# Minibinder variants against an archaeal YgjP-like metallopeptidase domain

## The starting design and how it sits

The target is a YgjP-like metallopeptidase domain-containing protein from Archaea, and the sequence used may be one domain of it.

Target sequence: MISKQRLKREVWYWAKQVGVKPKEVHMRKMPRKWGSCSSKGRLTFSYALLYKPYPFRARAIVHELLHLRYPTHTKMFKSLLSAHLNKKGIKSNNIKL

Starting design: HRRRRRRRRREYDDEYDEDEDDENASAEGEDIEGITISDFALLLSLFARQGNPEEAVEIFGEELRYYLRRLRRRRRRRRA

Computed backbone of the complex, before any changes:
Amino acid sequence: MISKQRLKREVWYWAKQVGVKPKEVHMRKMPRKWGSCSSKGRLTFSYALLYKPYPFRARAIVHELLHLRYPTHTKMFKSLLSAHLNKKGIKSNNIKL
Amino acid sequence: HRRRRRRRRREYDDEYDEDEDDENASAEGEDIEGITISDFALLLSLFARQGNPEEAVEIFGEELRYYLRRLRRRRRRRRA
Repeated sequence: MISKQRLKREVWYWAKQVGVKPKEVHMRKMPRKWGSCSSKGRLTFSYALLYKPYPFRARAIVHELLHLRYPTHTKMFKSLLSAHLNKKGIKSNNIKL
Repeated sequence: HRRRRRRRRREYDDEYDEDEDDENASAEGEDIEGITISDFALLLSLFARQGNPEEAVEIFGEELRYYLRRLRRRRRRRRA
């Protein structure tokens, strides 16, 4: 388990890597998803994410960050997600190329 | 174990996000930042290393057409 402060640092680190600036970063209890991104740039992450290993957290973070620029899961979205993770040496077992 | 029955939908985060903002994203608060040159350059670098740079060009073209359809939809609404 990591702290909320550490997750927030991970969010801002990846925001720089992706090249986006979220307006707000929040955490909530979310039973059916790991995170969300509003059209106004508000990112919300599940508290359950604090218990996941870093590769999983990184994938969830980049996924929501990419929604700041690409609202749908096109081939470009999915390819960028994989590319950002691979660039930092993170294997994404849940990402299909 | 239980994760198969409970986590099936989480493996497909795509399904949940698709309805939330798509129909409203074209209305207001539009970011011009959709497609960027740096994003394309990253894809091109990835696929070129795999011996298939044309795939990156194809993906970029598909996204560009999608983006242009959204722009035309916004312009039609303003004209009406």

Structures are modelled, and every effect on binding described here comes from a calculation rather than a laboratory measurement.

The 80-residue binder meets the target mainly through two helices. On helix 1, T36 rests against target R69, while D39 forms a salt bridge with R69 and a hydrogen bond with target Y70. Binder L42, L43 and L46 together cover target M76, S79, L80, A83 and H84. On helix 2, I59, F60 and E63 gather around target M76, and R70 reaches target P71. In the long, charged N-terminal loop, binder R10 hydrogen-bonds to the backbone of target P31.

Each variant is compared with the parent sequence, the best design up to that point. All mutations are in the binder.

## The N-terminal loop and helix 1

The first variant changes D to T at position 21, a loop residue with no stable target contact. Predicted affinity is essentially unchanged, and the starting design remains the parent. T21 grazes target H67 and P71, while the binder moves and its R70 loses contact with P71.

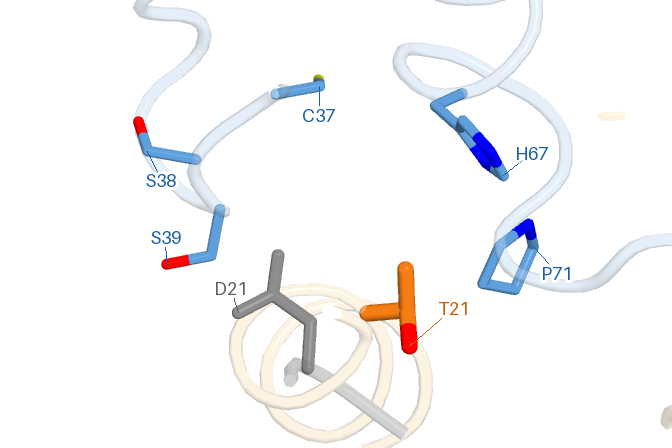
D to T at position 21 near target S39, H67 and P71, with the old side chain gray, the new one orange and target residues blue. Here and below, any dashes link polar atoms that lie close in one sampled model; the discussion ignores those that don't recur across predictions.

Two helix 1 mutations follow together: T to M at position 36, which contacts target R69, and L to F at position 42, which contacts target A83 and H84. Predicted affinity increases greatly, and this variant becomes the parent sequence. M36 lies against target Y70, and F42 adds target K87 to the leucine's contacts. As the binder repositions, its E30 replaces D39 as the salt-bridge partner of target R69, and its I35 also meets R69. The larger hydrophobic side chains probably bury more surface, although their contributions cannot be separated.

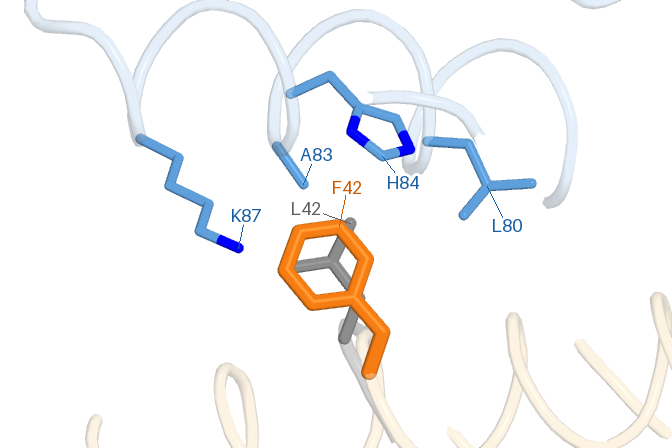
L to F at position 42, with target L80, A83, H84 and K87.

The next mutation is L to Y at position 43, where leucine sits against target M76, S79 and L80. The predicted effect is strongly negative, and the variant is discarded. No reliable binding mode emerges, which suggests that this largely nonpolar site has trouble accommodating a bulky ring with a hydroxyl group.

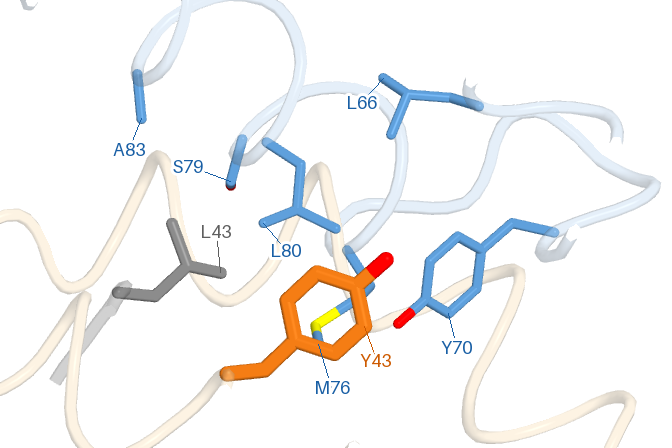
L to Y at position 43, laid onto the parent's pose, with target Y70, M76, S79 and L80.

Position 10, which has no lasting target contact in the current parent, is changed from R to P. The predicted effect is neutral, so the parent stands. The binder shifts, but proline makes no stable contact either.

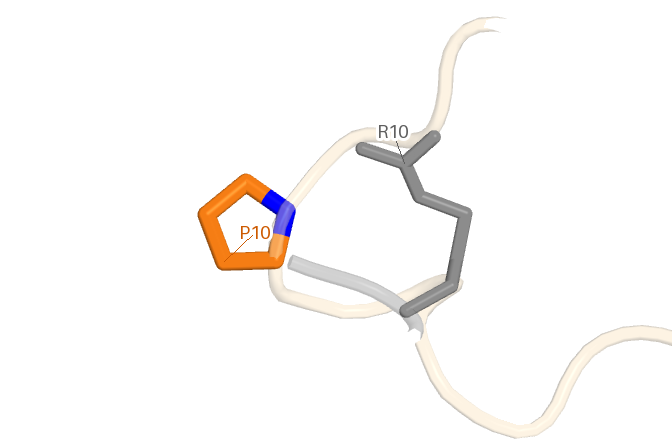
R to P at position 10, with the old binder laid onto the new pose and no target residue close enough to draw.

Another variant changes L to M at position 43, again replacing the leucine that meets target M76, S79 and L80. It is expected to reduce affinity and is not kept. Methionine reaches the same three residues in a shifted arrangement, so the contacts alone do not explain the loss. Its flexible, unbranched chain may fill the space less snugly than leucine.

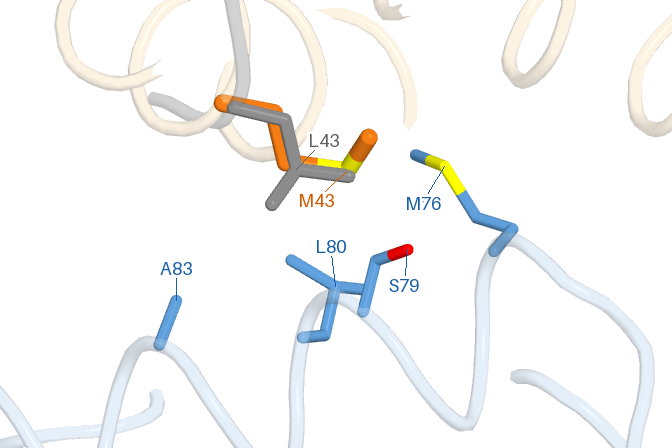
L to M at position 43, with target M76, S79, L80 and A83.

## The surface around target M76

L to R at position 43 is combined with E to L at position 63. In the parent, L43 touches target M76, S79 and L80, while E63 lies against target Y70, T74 and M76 and hydrogen-bonds to T74. Predicted affinity decreases sharply, and both mutations are dropped. The complex cannot be modelled with confidence. Placing a charge in a nonpolar site and removing a hydrogen-bond acceptor are both plausible causes.

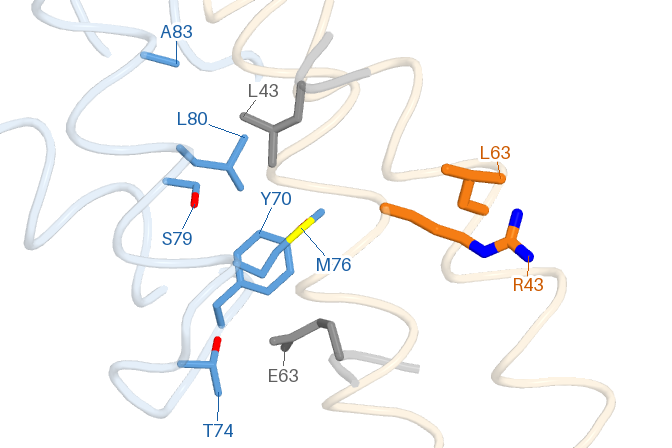
L to R at position 43 and E to L at position 63, laid onto the parent's pose, with target Y70, T74, M76 and L80.

E to D at position 63 shortens the side chain that bonds to target T74 and touches Y70 and M76. Predicted affinity stays about level, and the parent is retained. D63 still contacts T74 and M76 but hydrogen-bonds to the backbone of target K75 and M76. In the altered arrangement, binder D39 takes the salt bridge to target R69 back from E30, binder E55 and I59 reach target L97, and binder F42 loses target H84 and K87. These changes appear to balance, with either acid finding a hydrogen-bond partner.

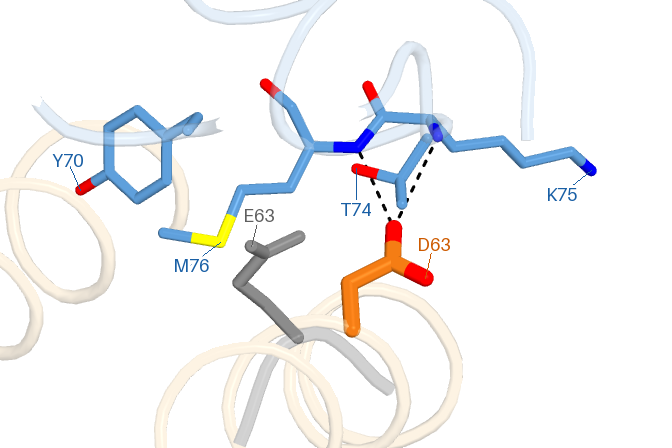
E to D at position 63, with target Y70, T74, K75 and M76.

## The loop and the edges of the helical interface

R to V at position 8 and R to Y at position 10 replace two loop arginines that lack stable target contacts. No appreciable change in affinity is predicted, and neither is kept. V8 meets target R32 and Y10 finds no steady partner, while the binder shifts and its E30 loses the salt bridge to target R69.

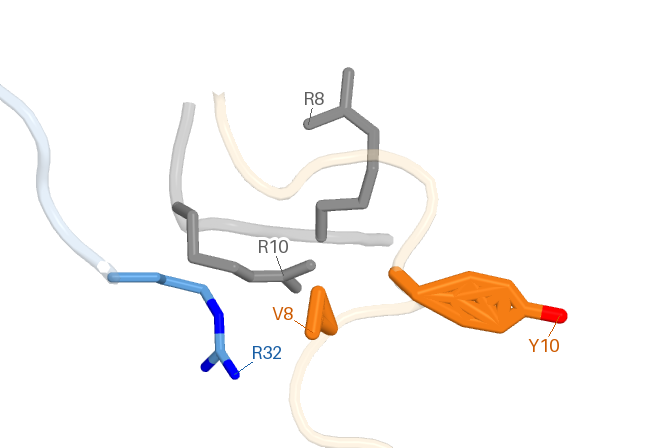
R to V at position 8 and R to Y at position 10, with the old binder laid onto the new pose, near target R32.

Further along the loop, E to T at position 23 alters another residue without a regular partner. The predicted effect is negligible, and the parent carries on. T23 also stays unengaged. The bridge from binder E30 to target R69 again disappears as the binder moves, suggesting that this pairing is dispensable.

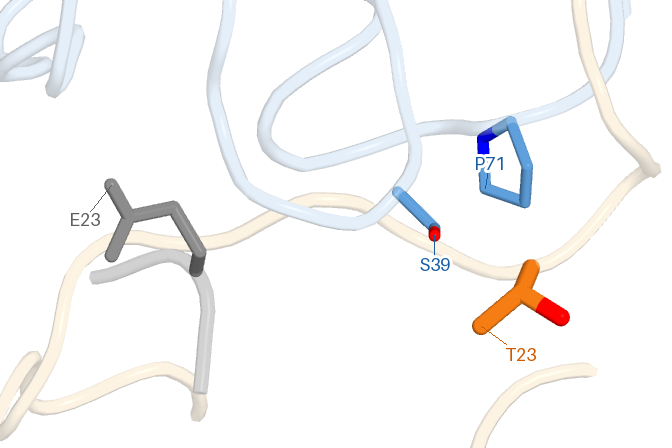
E to T at position 23, with the old binder laid onto the new pose, near target S39 and P71.

The next variant pairs M to F at position 36, which rests on target Y70, with E to Y at position 62, which only brushes target K75. It is expected to reduce affinity severely and is set aside. The model yields no dependable placement for the binder. A rigid ring may fit poorly beside Y70, or the loss of an acid near K75 may matter, but neither mutation is tested alone.

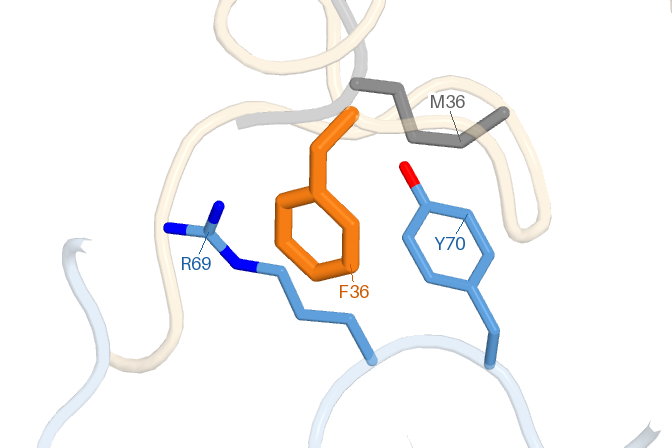
M to F at position 36, with target R69 and Y70.

R to Q at position 10 removes the charge from a residue with no persistent target contact. Predicted affinity hardly moves, leaving the parent in place. Q10 gains no partner, and in the adjusted complex binder L46 loses contact with target A83.

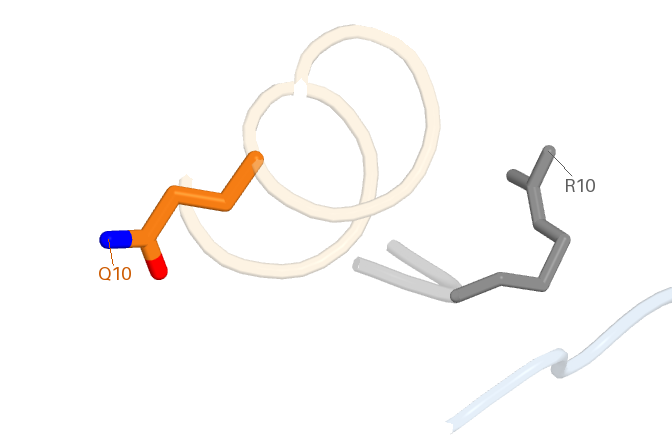
R to Q at position 10, with the old binder laid onto the new pose and no target residue in drawing range.

Near the start of helix 1, I to G at position 35 removes a side chain that leans on target R69. The predicted effect is positive, and the variant becomes the new parent sequence. G35 only skims target R69 and Y70, but the preceding loop gains contacts as the binder resettles. Binder A27 touches target L68 and forms a backbone-to-backbone hydrogen bond with it, and binder E28 forms another with target S39. Less bulk and a more flexible backbone probably let the loop approach the target.

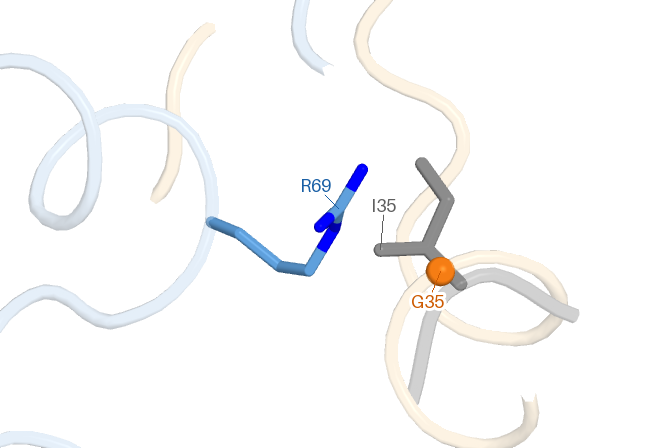
I to G at position 35, beside target R69.

## The terminal loops and the helical surfaces

E to D at position 11 and R to L at position 79 alter residues near opposite ends of the binder, neither in steady contact with the target. The pair is neutral for predicted affinity and is not adopted. The binder shifts, but both new residues remain without stable partners.

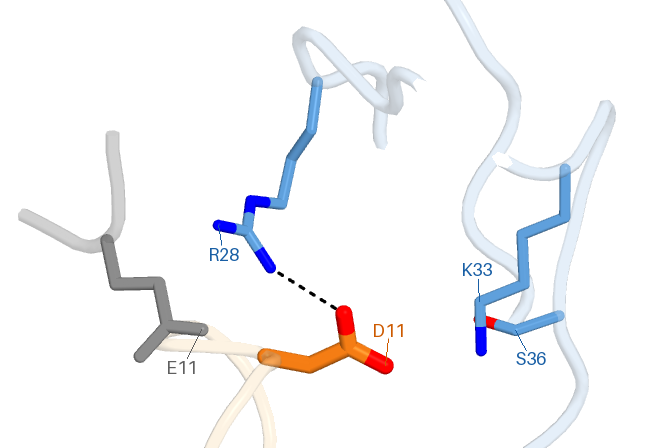
E to D at position 11, with the old binder laid onto the new pose, near target R28, K33 and S36.

On helix 2, I to Y at position 59 replaces a side chain that contacts target K75 and M76. Predicted affinity falls steeply, so isoleucine stays. Y59 keeps only K75, while binder F60 comes against target K75, M76 and S79. Binder E28 loses its backbone bond to target S39, and binder E30 loses target V20 and R69. The ring seems too large for this site, forcing a rearrangement that loosens the distant loop.

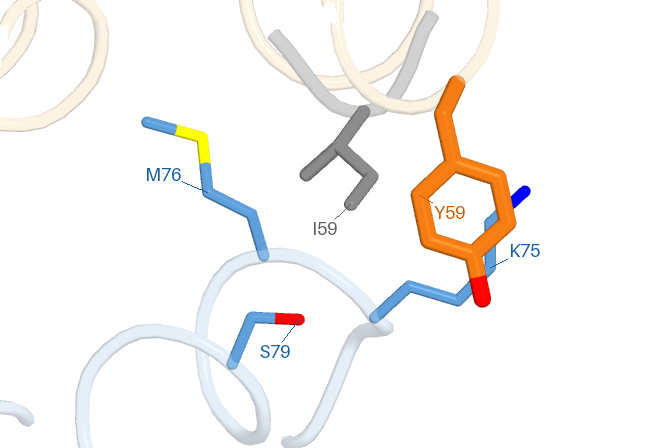
I to Y at position 59, with target K75, M76 and S79.

A to V at position 41 enlarges a helix 1 residue that has no consistent target contact. The predicted effect is close to nil, and the parent is unchanged. Although the binder moves, valine does not engage the target either.

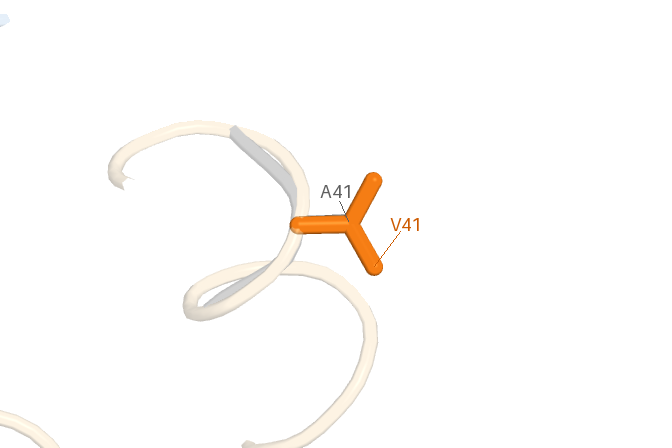
A to V at position 41, with no target residue near enough to show.

E to D at position 11 is then made alone, shortening a loop residue with no steady partner. Affinity is expected to stay much the same, and the mutation is not retained. D11 keeps the charge and likewise makes no lasting contact.

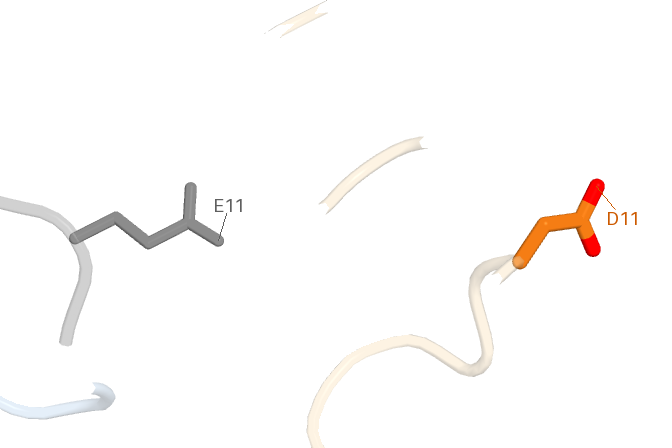
E to D at position 11, with the old binder laid onto the new pose and no target residue close enough to draw.

Another variant combines E to D at position 11 with D to E at position 13, both unengaged in the parent. Predicted affinity is comparable, so the parent remains. D11 stays free and E13 lightly touches target H73. With the binder repositioned, its D22 meets target S39 and its L46 leaves target A83.

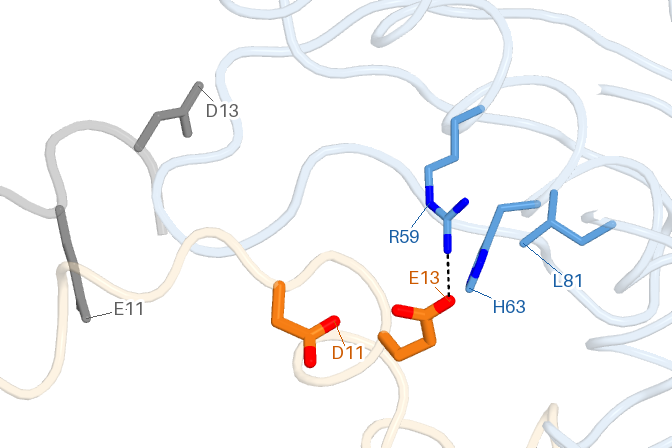
E to D at position 11 and D to E at position 13, with the old binder laid onto the new pose, near target R59, H63 and L81.

E to D at position 11, which lacks a stable contact, is also paired with I to A at position 59, which touches target K75 and M76. Predicted affinity shows little change, and the parent is kept. D11 grazes target R28 and K29, and A59 still reaches K75 and M76. The binder adjusts so that its F42 meets target L80, its F47 meets target S79, and its E62 replaces E63 in lying against target T74. This repacking may compensate for the smaller side chain, so position 59 appears to tolerate shrinking better than enlargement.

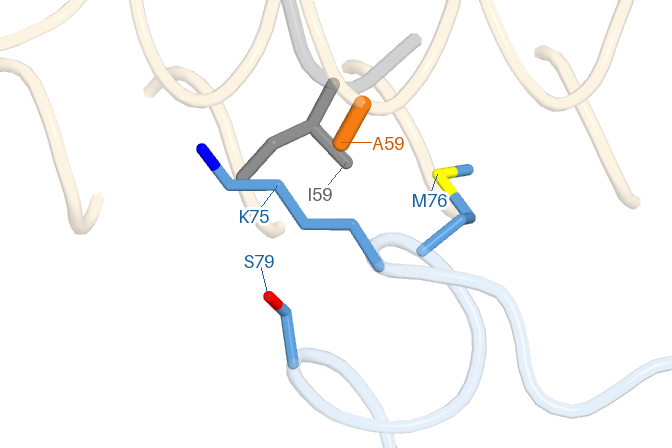
I to A at position 59, with target K75, M76 and S79.

R to P at position 10, where arginine still has no steady partner, is repeated in the current parent. The predicted effect is neutral, and arginine is retained. The binder shifts without P10 gaining a stable contact.

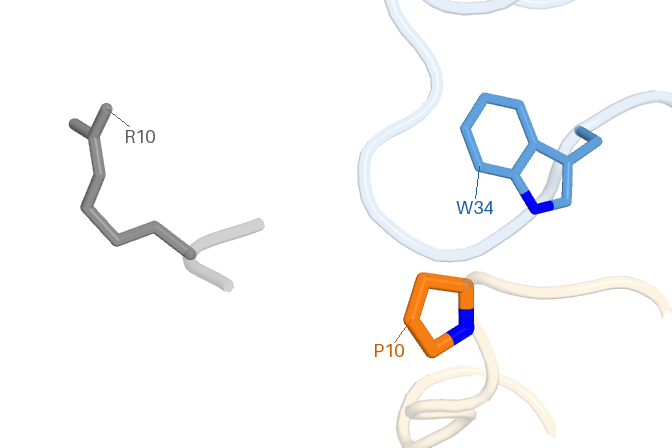
R to P at position 10, with the old binder laid onto the new pose, near target W34.

## What the target favors in a binder

The best design carries T to M at position 36, L to F at position 42 and I to G at position 35. Its interface is modelled with confidence, and its predicted affinity is far higher than that of the starting design.

Final design: HRRRRRRRRREYDDEYDEDEDDENASAEGEDIEGGMISDFAFLLSLFARQGNPEEAVEIFGEELRYYLRRLRRRRRRRRA

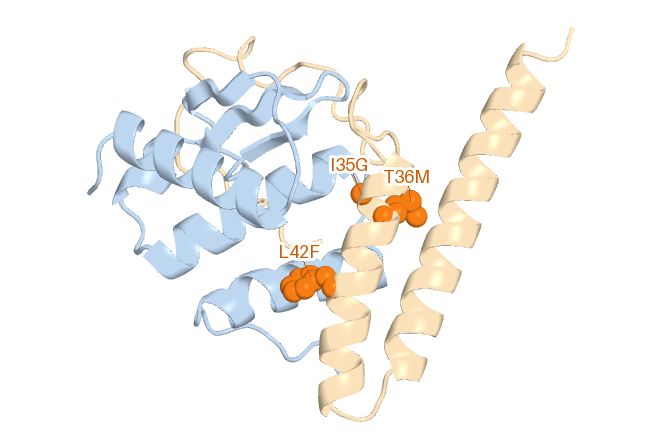
The whole final complex, with the target pale blue, the binder pale orange and side chains that differ from the start as orange spheres.

The predictions favor a hydrophobic face on helix 1 covering target M76, L80 and A83. Leucine suits binder position 43 better than methionine and far better than tyrosine. Binder M36 against target Y70 and F42 against target A83, H84 and K87 are favored as a pair. Glycine is preferred to isoleucine at position 35, apparently allowing binder A27 and E28 to form backbone bonds with target L68 and S39.

Polar contacts frame this face. In the final model, binder E30 and D39 both pair with target R69, and binder E55 pairs with target K75, although the E30 bridge can be lost at little predicted cost. On helix 2, either acid serves at position 63, hydrogen-bonding around target T74 to M76, and position 59 accepts isoleucine or alanine.

The predictions argue against tyrosine at position 43 or 59, against R43 combined with L63, and against F36 combined with Y62. The mutations tried at binder positions 8, 10, 11, 13, 21, 23, 41 and 79, which lack steady target contacts in their parent sequences, offer no clear predicted benefit.